Point mutants of a minibinder against UniProt Q553D3

Target sequence, from the protein with UniProt accession Q553D3: NRFKSVNELYSTELSYLNSLLILRDFYFIPMEVEARVTKLFKSEEINKVFSNLKSILQISTEITHLLEERLSVSPVKIGDIFVKFAPIFKIYVEYVNNFDKVAPQLKAMTENPQSKKFFSEQRNKSRVATDINSLLIMPVQRCPRYELLLREILKHTQEDHVEFKNIKSAYESIKDINKYINDR

Starting minibinder, 95 residues: GSRVRLFIMVEGDSPEKLREFAERVIEEARKLAEKLGGKIRVEVVESGNRLFIVITIKGLTPEEAKEIAERLKELAEELAKKLGLEVWIVEQIRK

In silico complex, binder last:
């Protein structure tokens, strides 16, 4: 059960990372190219849609790699990762606070038929049925999900387990960060 | 070779002090990378009273990567204290 809950943390992080990569490779980067080459988009519009997505992507990339390394070693120890990264997750405040602006910005951009066609073409190239709005909300949801995942791991970690102290600290740190993000 | 990556978040009410912090830390990172023959990449994101800085240096020995990580962490912590800023640093070294 503990191993199962730790694997869920990893598998959902990998899925999350993949979604962030789709946003970067099929939307953010191609939109920046169009902004330079065809002027279809303004840099300001792109920045309003994506906010600090690149920072979030870098964090998830590193967490994914660390989780992969830790799952290959027994006993599995992952709590320290989240203790270390919890203060860095404060960067999610800007993404979350910007999120209410994203859907209106995308709607305004797609009033141009060429932009609407661009988004449709990129979605097809990505081979993901999920639209860009559904991908963009995932960082808003990730820190709350970390809290739930860490709570489950803690529930299945006995007090005498070598990782109990670190998992408990990780859970409490993420809970505090979620309060911080929510209050800001 | 080995790679070092530093995730640095710095927070404060003075844009000037945040800018000074970033310039000083990045300058030292570039000097260290050049001295050791490492390839450096720096990304900075500004938002409100915060900077998020990611410094990646590749092409190092494991010993060089550890030394750079320690020196940059010490510099960032000392500089943040001097400038009255809060800082959070995560360093990761990979083969």
């Amino acid at each position: 059960n503990r191993f199962k809950s730790v694997n869920e943390l990893y598998s959902t992080e990998l899925s999350y990372l993949n979604s962030l990569l789709i946003l970067r490779d099929f939307y953010f980067i191609p939109m920046e190219v169009e902004a330079r080459v065809t002027k279809l988009f303004k840099s300001e519009e792109i920045n309003k849609v994506f906010s600090n997505l690149k920072s979030i992507l870098q964090i998830s990339t590193e967490i994914t790699h660390l989780l992969e390394e830790r799952l290959s070693v027994s006993p599995v120890k992952i709590g320290d990762i989240f203790v270390k990264f919890a203060p860095i997750f404060k960067i999610y405040v800007e993404y979350v606070n910007n999120f209410d602006k994203v859907a209106p910005q995308l709607k305004a951009m797609t009033e141009n038929p060429q932009s609407k066609k661009f988004f449709s073409e990129q979605r097809n190239k990505s081979r993901v049925a999920t639209d860009i709005n559904s991908l963009l909300i995932m960082p808003v949801q990730r820190c709350p999900r970390y809290e739930l995942l860490l709570r489950e791991i803690l529930k299945h970690t006995q007090e005498d387990h070598v990782e109990f102290k670190n998992i408990k600290s990780a859970y409490e740190s993420i809970k505090d960060i979620n309060k911080y993000i929510n209050d800001r | 070779g080995s790679r070092v990556r530093l995730f640095i978040m710095v927070e404060g009410d003075s844009p000037e002090k945040l800018r000074e912090f970033a310039e000083r830390v990045i300058e030292e990172a570039r000097k260290l990378a050049e001295k050791l023959g490492g390839k450096i990449r720096v990304e900075v994101v500004e938002s409100g009273n915060r900077l998020f800085i990611v410094i990646t240096i590749k092409g190092l020995t494991p010993e060089e990567a550890k030394e750079i990580a320690e020196r940059l962490k010490e510099l960032a912590e000392e500089l943040a204290k001097k400038l009255g800023l809060e800082v959070w640093i995560v360093e990761q070294i990979r083969k």

The site is a largely helical surface of the target, where hydrophobic Ile59, Phe85, Pro87, Ile88 and Ile91 are bordered by polar Ser55 and Gln58 and charged Glu62, Lys84, Lys90 and Glu94. The starting binder covers it with four β-strands. All structures and binding outcomes described here come from computation rather than measurement.

Swap in Gln92Phe, on strand 4, and the binder is predicted to bind about as well as the starting design. Binder Gln92 rests against target Glu62 and Leu66; phenylalanine keeps both and also reaches Phe85. Meanwhile, binder Val90 trades target Phe85 for Ile88, and binder Arg94 loses its hydrogen bond to target His65. The gains and losses may cancel, and the mutation is not kept.

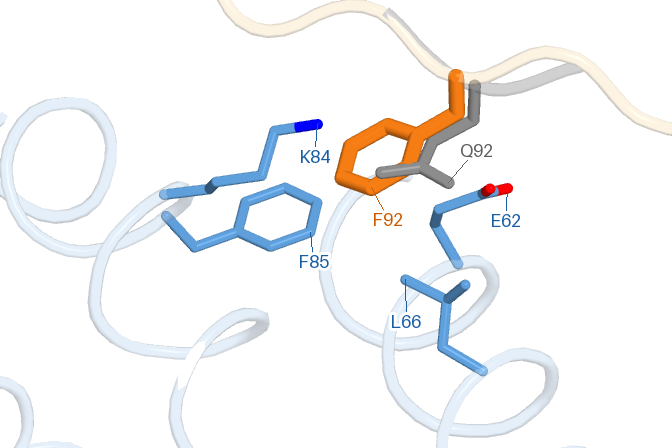
Gln92Phe with target Glu62, Leu66, Lys84 and Phe85, showing the old side chain in gray, the new one in orange and target residues in blue. Throughout, dashed lines are the polar contacts of just the one model drawn; the text follows the consensus of the predictions, so the two can differ.

Given Gln92His, the mutant is expected to far surpass the starting design in binding the target. Histidine retains the packing against target Glu62 and Leu66 and adds hydrogen bonds to Glu62 and Glu69, although binder Ser47 loses touch with target Glu94. A ring that donates hydrogen bonds probably suits this acidic patch better than a purely hydrophobic one. This becomes the best design so far.

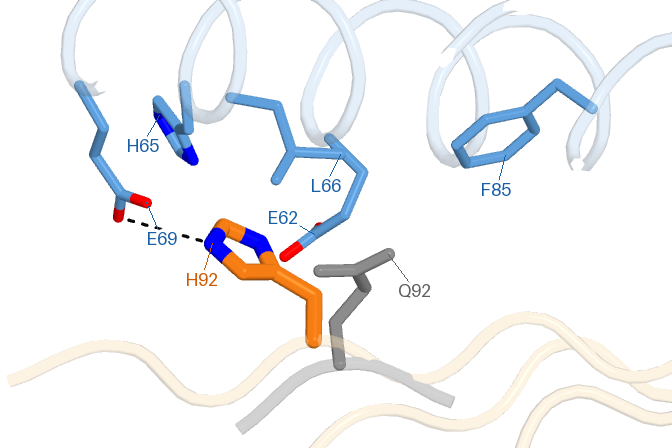
Gln92His with target Glu62, His65, Leu66, Glu69 and Phe85.

Phe7His, on strand 1, appears highly detrimental to predicted binding. In the best design so far, binder Phe7 lies against target Gln58, Ile59, Glu62 and Phe85. The mutant cannot be placed reliably on the target, so its contacts are unknown. A smaller, polar ring is plausibly a poor partner for the hydrophobic part of that surface, and Phe7 stays.

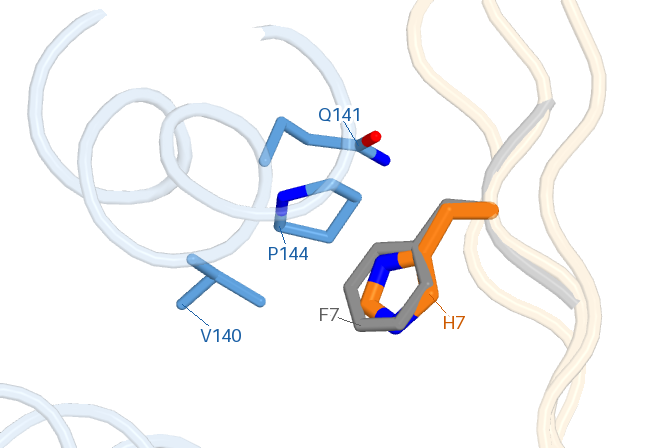
Phe7His, with the old binder laid onto the new pose and target Val140, Gln141 and Pro144 drawn.

For Trp88Lys, on strand 4, the predicted outcome is a large loss of affinity. Binder Trp88 sits against target Pro87, whereas the lysine mutant has no trustworthy bound arrangement. Aromatic rings often stack well on proline, and a flexible, charged chain may be unable to replace that flat surface. The mutation is discarded.

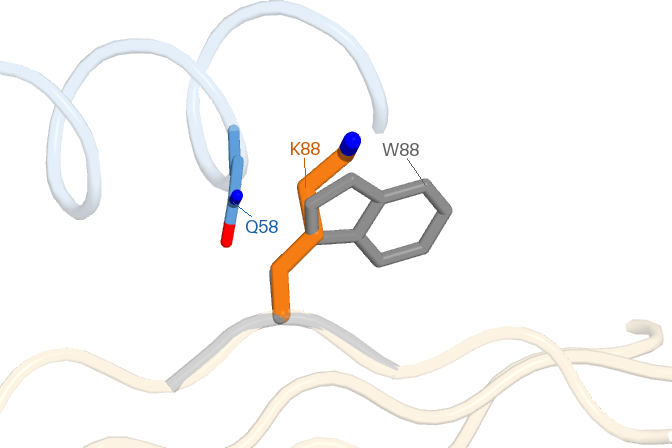
Trp88Lys, with the old binder laid onto the new pose and target Gln58 drawn.

After Trp88Tyr, the binder is expected to show a gain in affinity over the best design so far. Tyrosine meets target Pro87 just as tryptophan does, so the contacts do not explain the improvement. Together with the lysine result, it suggests that an aromatic ring matters here but need not be large. Tyr88 is carried forward with His92.

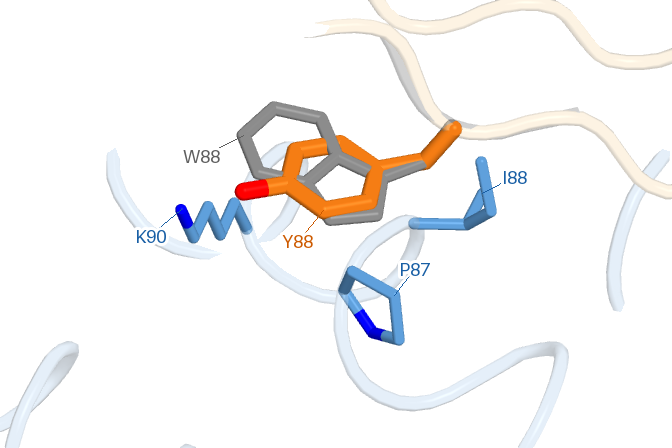
Trp88Tyr with target Pro87, Ile88 and Lys90.

With Val45Ser, on strand 2, modelled binding stays about level. Binder Val45 only grazes target Ser55 and Glu94, while serine forms a hydrogen bond to Ser55. That bond may do little more than replace one to water, and valine is retained.

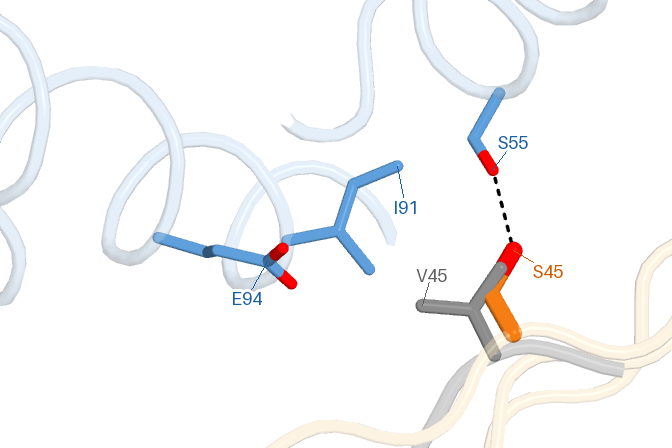
Val45Ser with target Ser55, Ile91 and Glu94.

Swap in Val45Asn and the binder ends up with much the same computed affinity as the best design so far. Like valine, asparagine makes only glancing contact with target Ser55 and Glu94, and it also brushes Asn52. Binder Arg41 comes close to the similarly charged target Lys54, with no evident net penalty. The mutation is set aside.

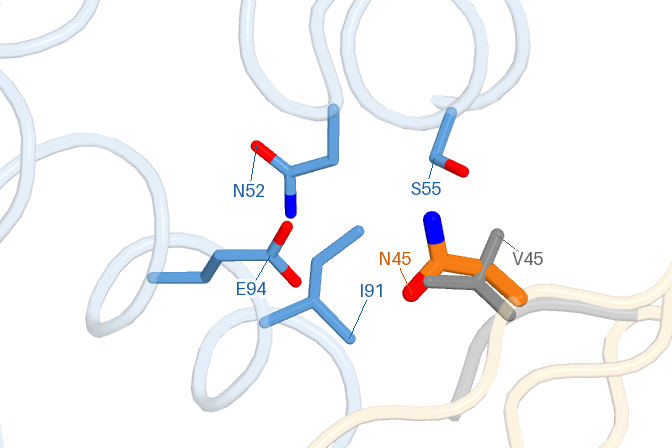
Val45Asn with target Asn52, Ser55, Ile91 and Glu94.

Given Val45Thr, the mutant is expected to roughly equal the best design so far in binding. Threonine preserves valine's branched shape and turns a faint contact with target Ser55 into a hydrogen bond. In this pose, binder position 45 seems too peripheral for the choice among small side chains to matter, and valine remains.

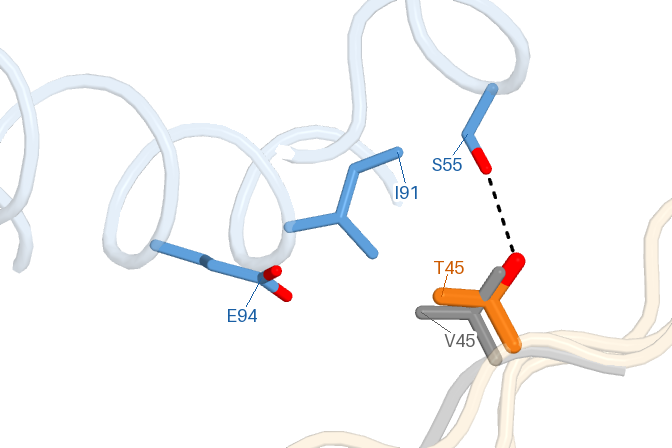
Val45Thr with target Ser55, Ile91 and Glu94.

Val90Glu, on strand 4, appears beneficial to predicted binding. Binder Val90 lies against target Lys84 and Phe85, but the mutant adopts a different pose, in which Glu90 touches target Asn52 and hydrogen-bonds to Ser55. This polar setting suits a carboxylate, although the gain may come from the rearranged interface as a whole.

Many partners change with the pose. Binder Arg3 and Arg5 move their salt bridges from target Glu62 to Glu94, while binder Arg50 does the reverse. Binder Tyr88 now lies against target Lys54 and Ser55, binder His92 against target Glu94, and binder Val45 against target Lys84, Phe85 and Ile88. Trp88Tyr/Val90Glu/Gln92His becomes the best design so far.

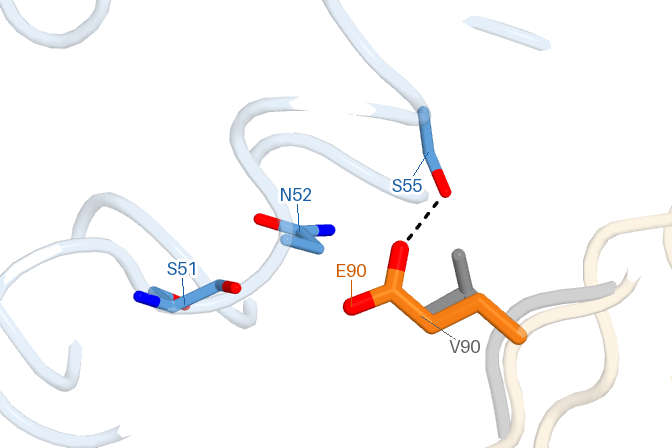
Val90Glu, with the old binder laid onto the new pose and target Ser51, Asn52 and Ser55 drawn.

For Arg94Trp, on strand 4, the prediction is a loss of affinity. Both side chains only skim target Arg184, so the large ring gains no real packing. Elsewhere, binder Arg3 loses its salt bridge to target Glu94, and binder Glu43 and Val54 no longer pack against target Lys90. These indirect losses may account for the decline, and the binder keeps Arg94.

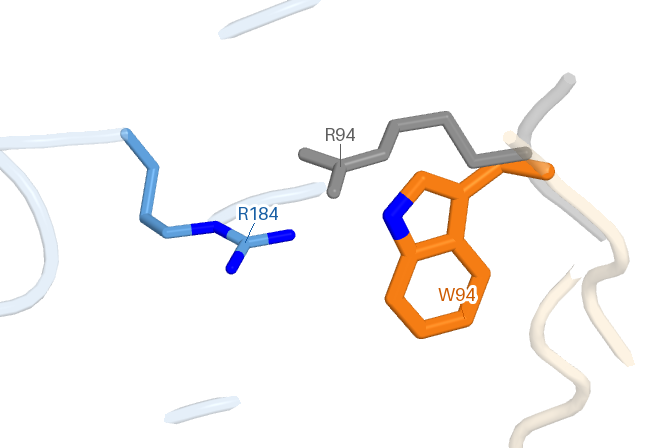
Arg94Trp with target Arg184.

After Phe52Trp, on strand 3, the binder shows a large loss in computed affinity relative to the best design so far. Binder Phe52 contacts target Gln58, Glu62 and Phe85, and tryptophan adds Ile59 and Ile88. Binder Arg5 and Glu90 gain hydrogen bonds to the backbone of target Lys90 and Ser55, respectively, and binder His92 reaches target Ser51. However, binder Val45, Ser47 and Tyr88 lose their respective packing against target Ile88, Glu62 and Ser55. The larger ring may disturb the fit of the surrounding sheet despite the added contacts, so Phe52 stays.

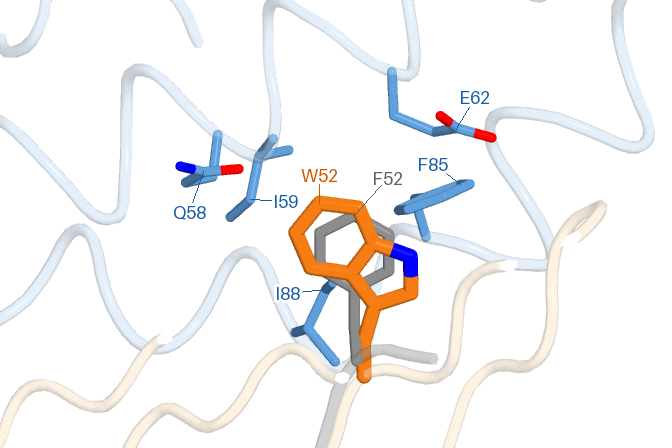
Phe52Trp with target Gln58, Ile59, Glu62, Phe85 and Ile88.

With Arg3Lys, on strand 1, predicted binding holds roughly steady. The salt bridge from binder Arg3 to target Glu94 disappears, and lysine sits near the positive target Arg184, while binder Phe52 gains contact with target Ile59. The bridge may be dispensable because binder Arg5 also pairs with that glutamate. The mutation is not adopted.

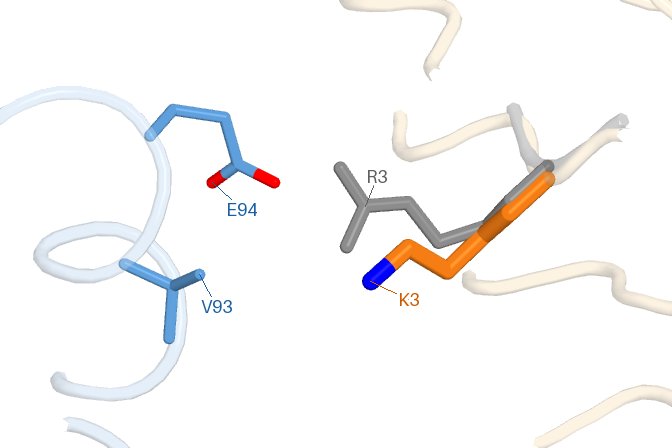
Arg3Lys with target Val93 and Glu94.

Swap in Glu43Trp, on strand 2, and the result is predicted to be a far weaker binder. Binder Glu43 rests against target Pro87 and Lys90 and forms a salt bridge with the lysine. Tryptophan keeps the packing but cannot pair with the charge. Binder Arg5 and Val54 also lose packing against target Lys90, and Val54 parts from target Ile91. Both the missing charge and the extra bulk may contribute, and glutamate is retained.

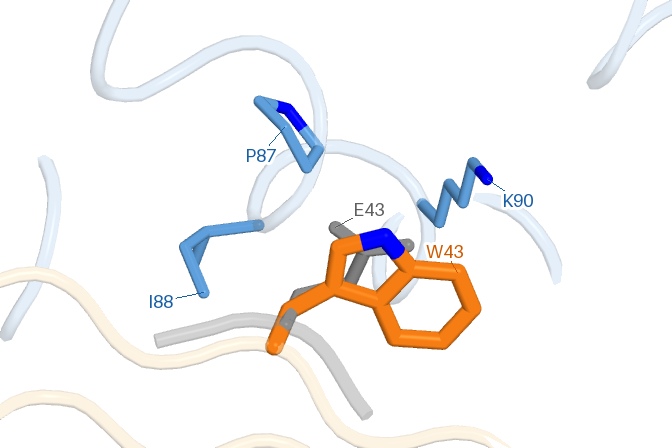
Glu43Trp with target Pro87, Ile88 and Lys90.

Given Val45Tyr, the mutant is expected to fall far short of the best design so far in binding. Tyrosine keeps valine's contacts with target Lys84, Phe85 and Ile88 and extends to Leu66. However, binder Arg5 loses packing against target Lys90 and Glu94, as does binder Glu43 against target Lys90. With position 45 now within the interface, a bulky ring probably shifts the sheet away from these partners. The mutation is rejected.

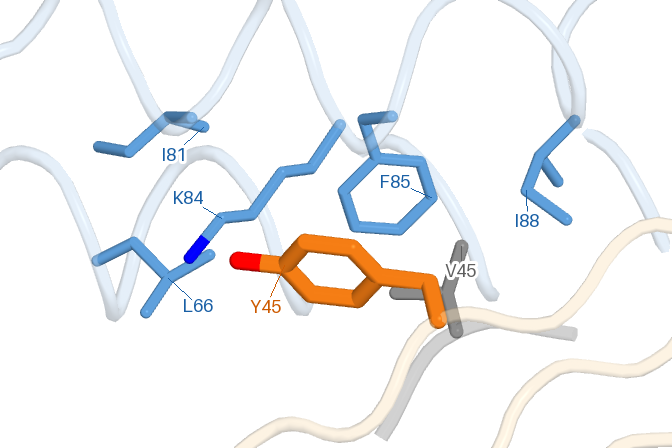
Val45Tyr with target Leu66, Ile81, Lys84, Phe85 and Ile88.

The best design overall is Trp88Tyr/Val90Glu/Gln92His, which has a confidently modelled interface and is predicted to bind far better than the starting design.

Its sequence: GSRVRLFIMVEGDSPEKLREFAERVIEEARKLAEKLGGKIRVEVVESGNRLFIVITIKGLTPEEAKEIAERLKELAEELAKKLGLEVYIEEHIRK

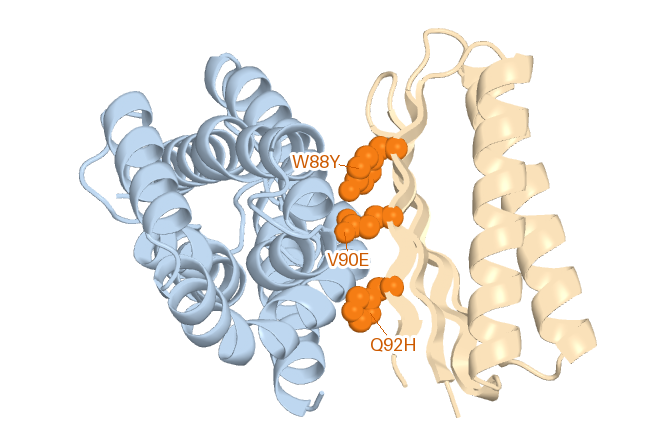
The whole final complex, with the target in pale blue, the binder in pale orange and the side chains of Trp88Tyr/Val90Glu/Gln92His as orange spheres.

For this target, the predictions favor a closely fitted hydrophobic center bordered by complementary charges. In the final pose, binder Phe7, Val45, Phe52 and Val54 cover target Ile59, Phe85, Ile88 and Ile91. Around them, acidic binder Glu43 pairs with target Lys90, and basic binder Arg5 and Arg50 pair with target Glu94 and Glu62, respectively. Binder position 3 accepts arginine or lysine. On strand 4, the favored residues are aromatic Tyr88, acidic Glu90 and polar His92, although the benefits of Tyr88 and His92 are computed in the earlier pose, with different partners.

The predictions disfavor histidine at binder position 7 and lysine at 88, both tested in the earlier pose. In the final pose they disfavor tryptophan at 43, 52 or 94 and tyrosine at 45. Each of these larger rings costs contacts elsewhere, so a side chain is best judged by its effect on the whole interface.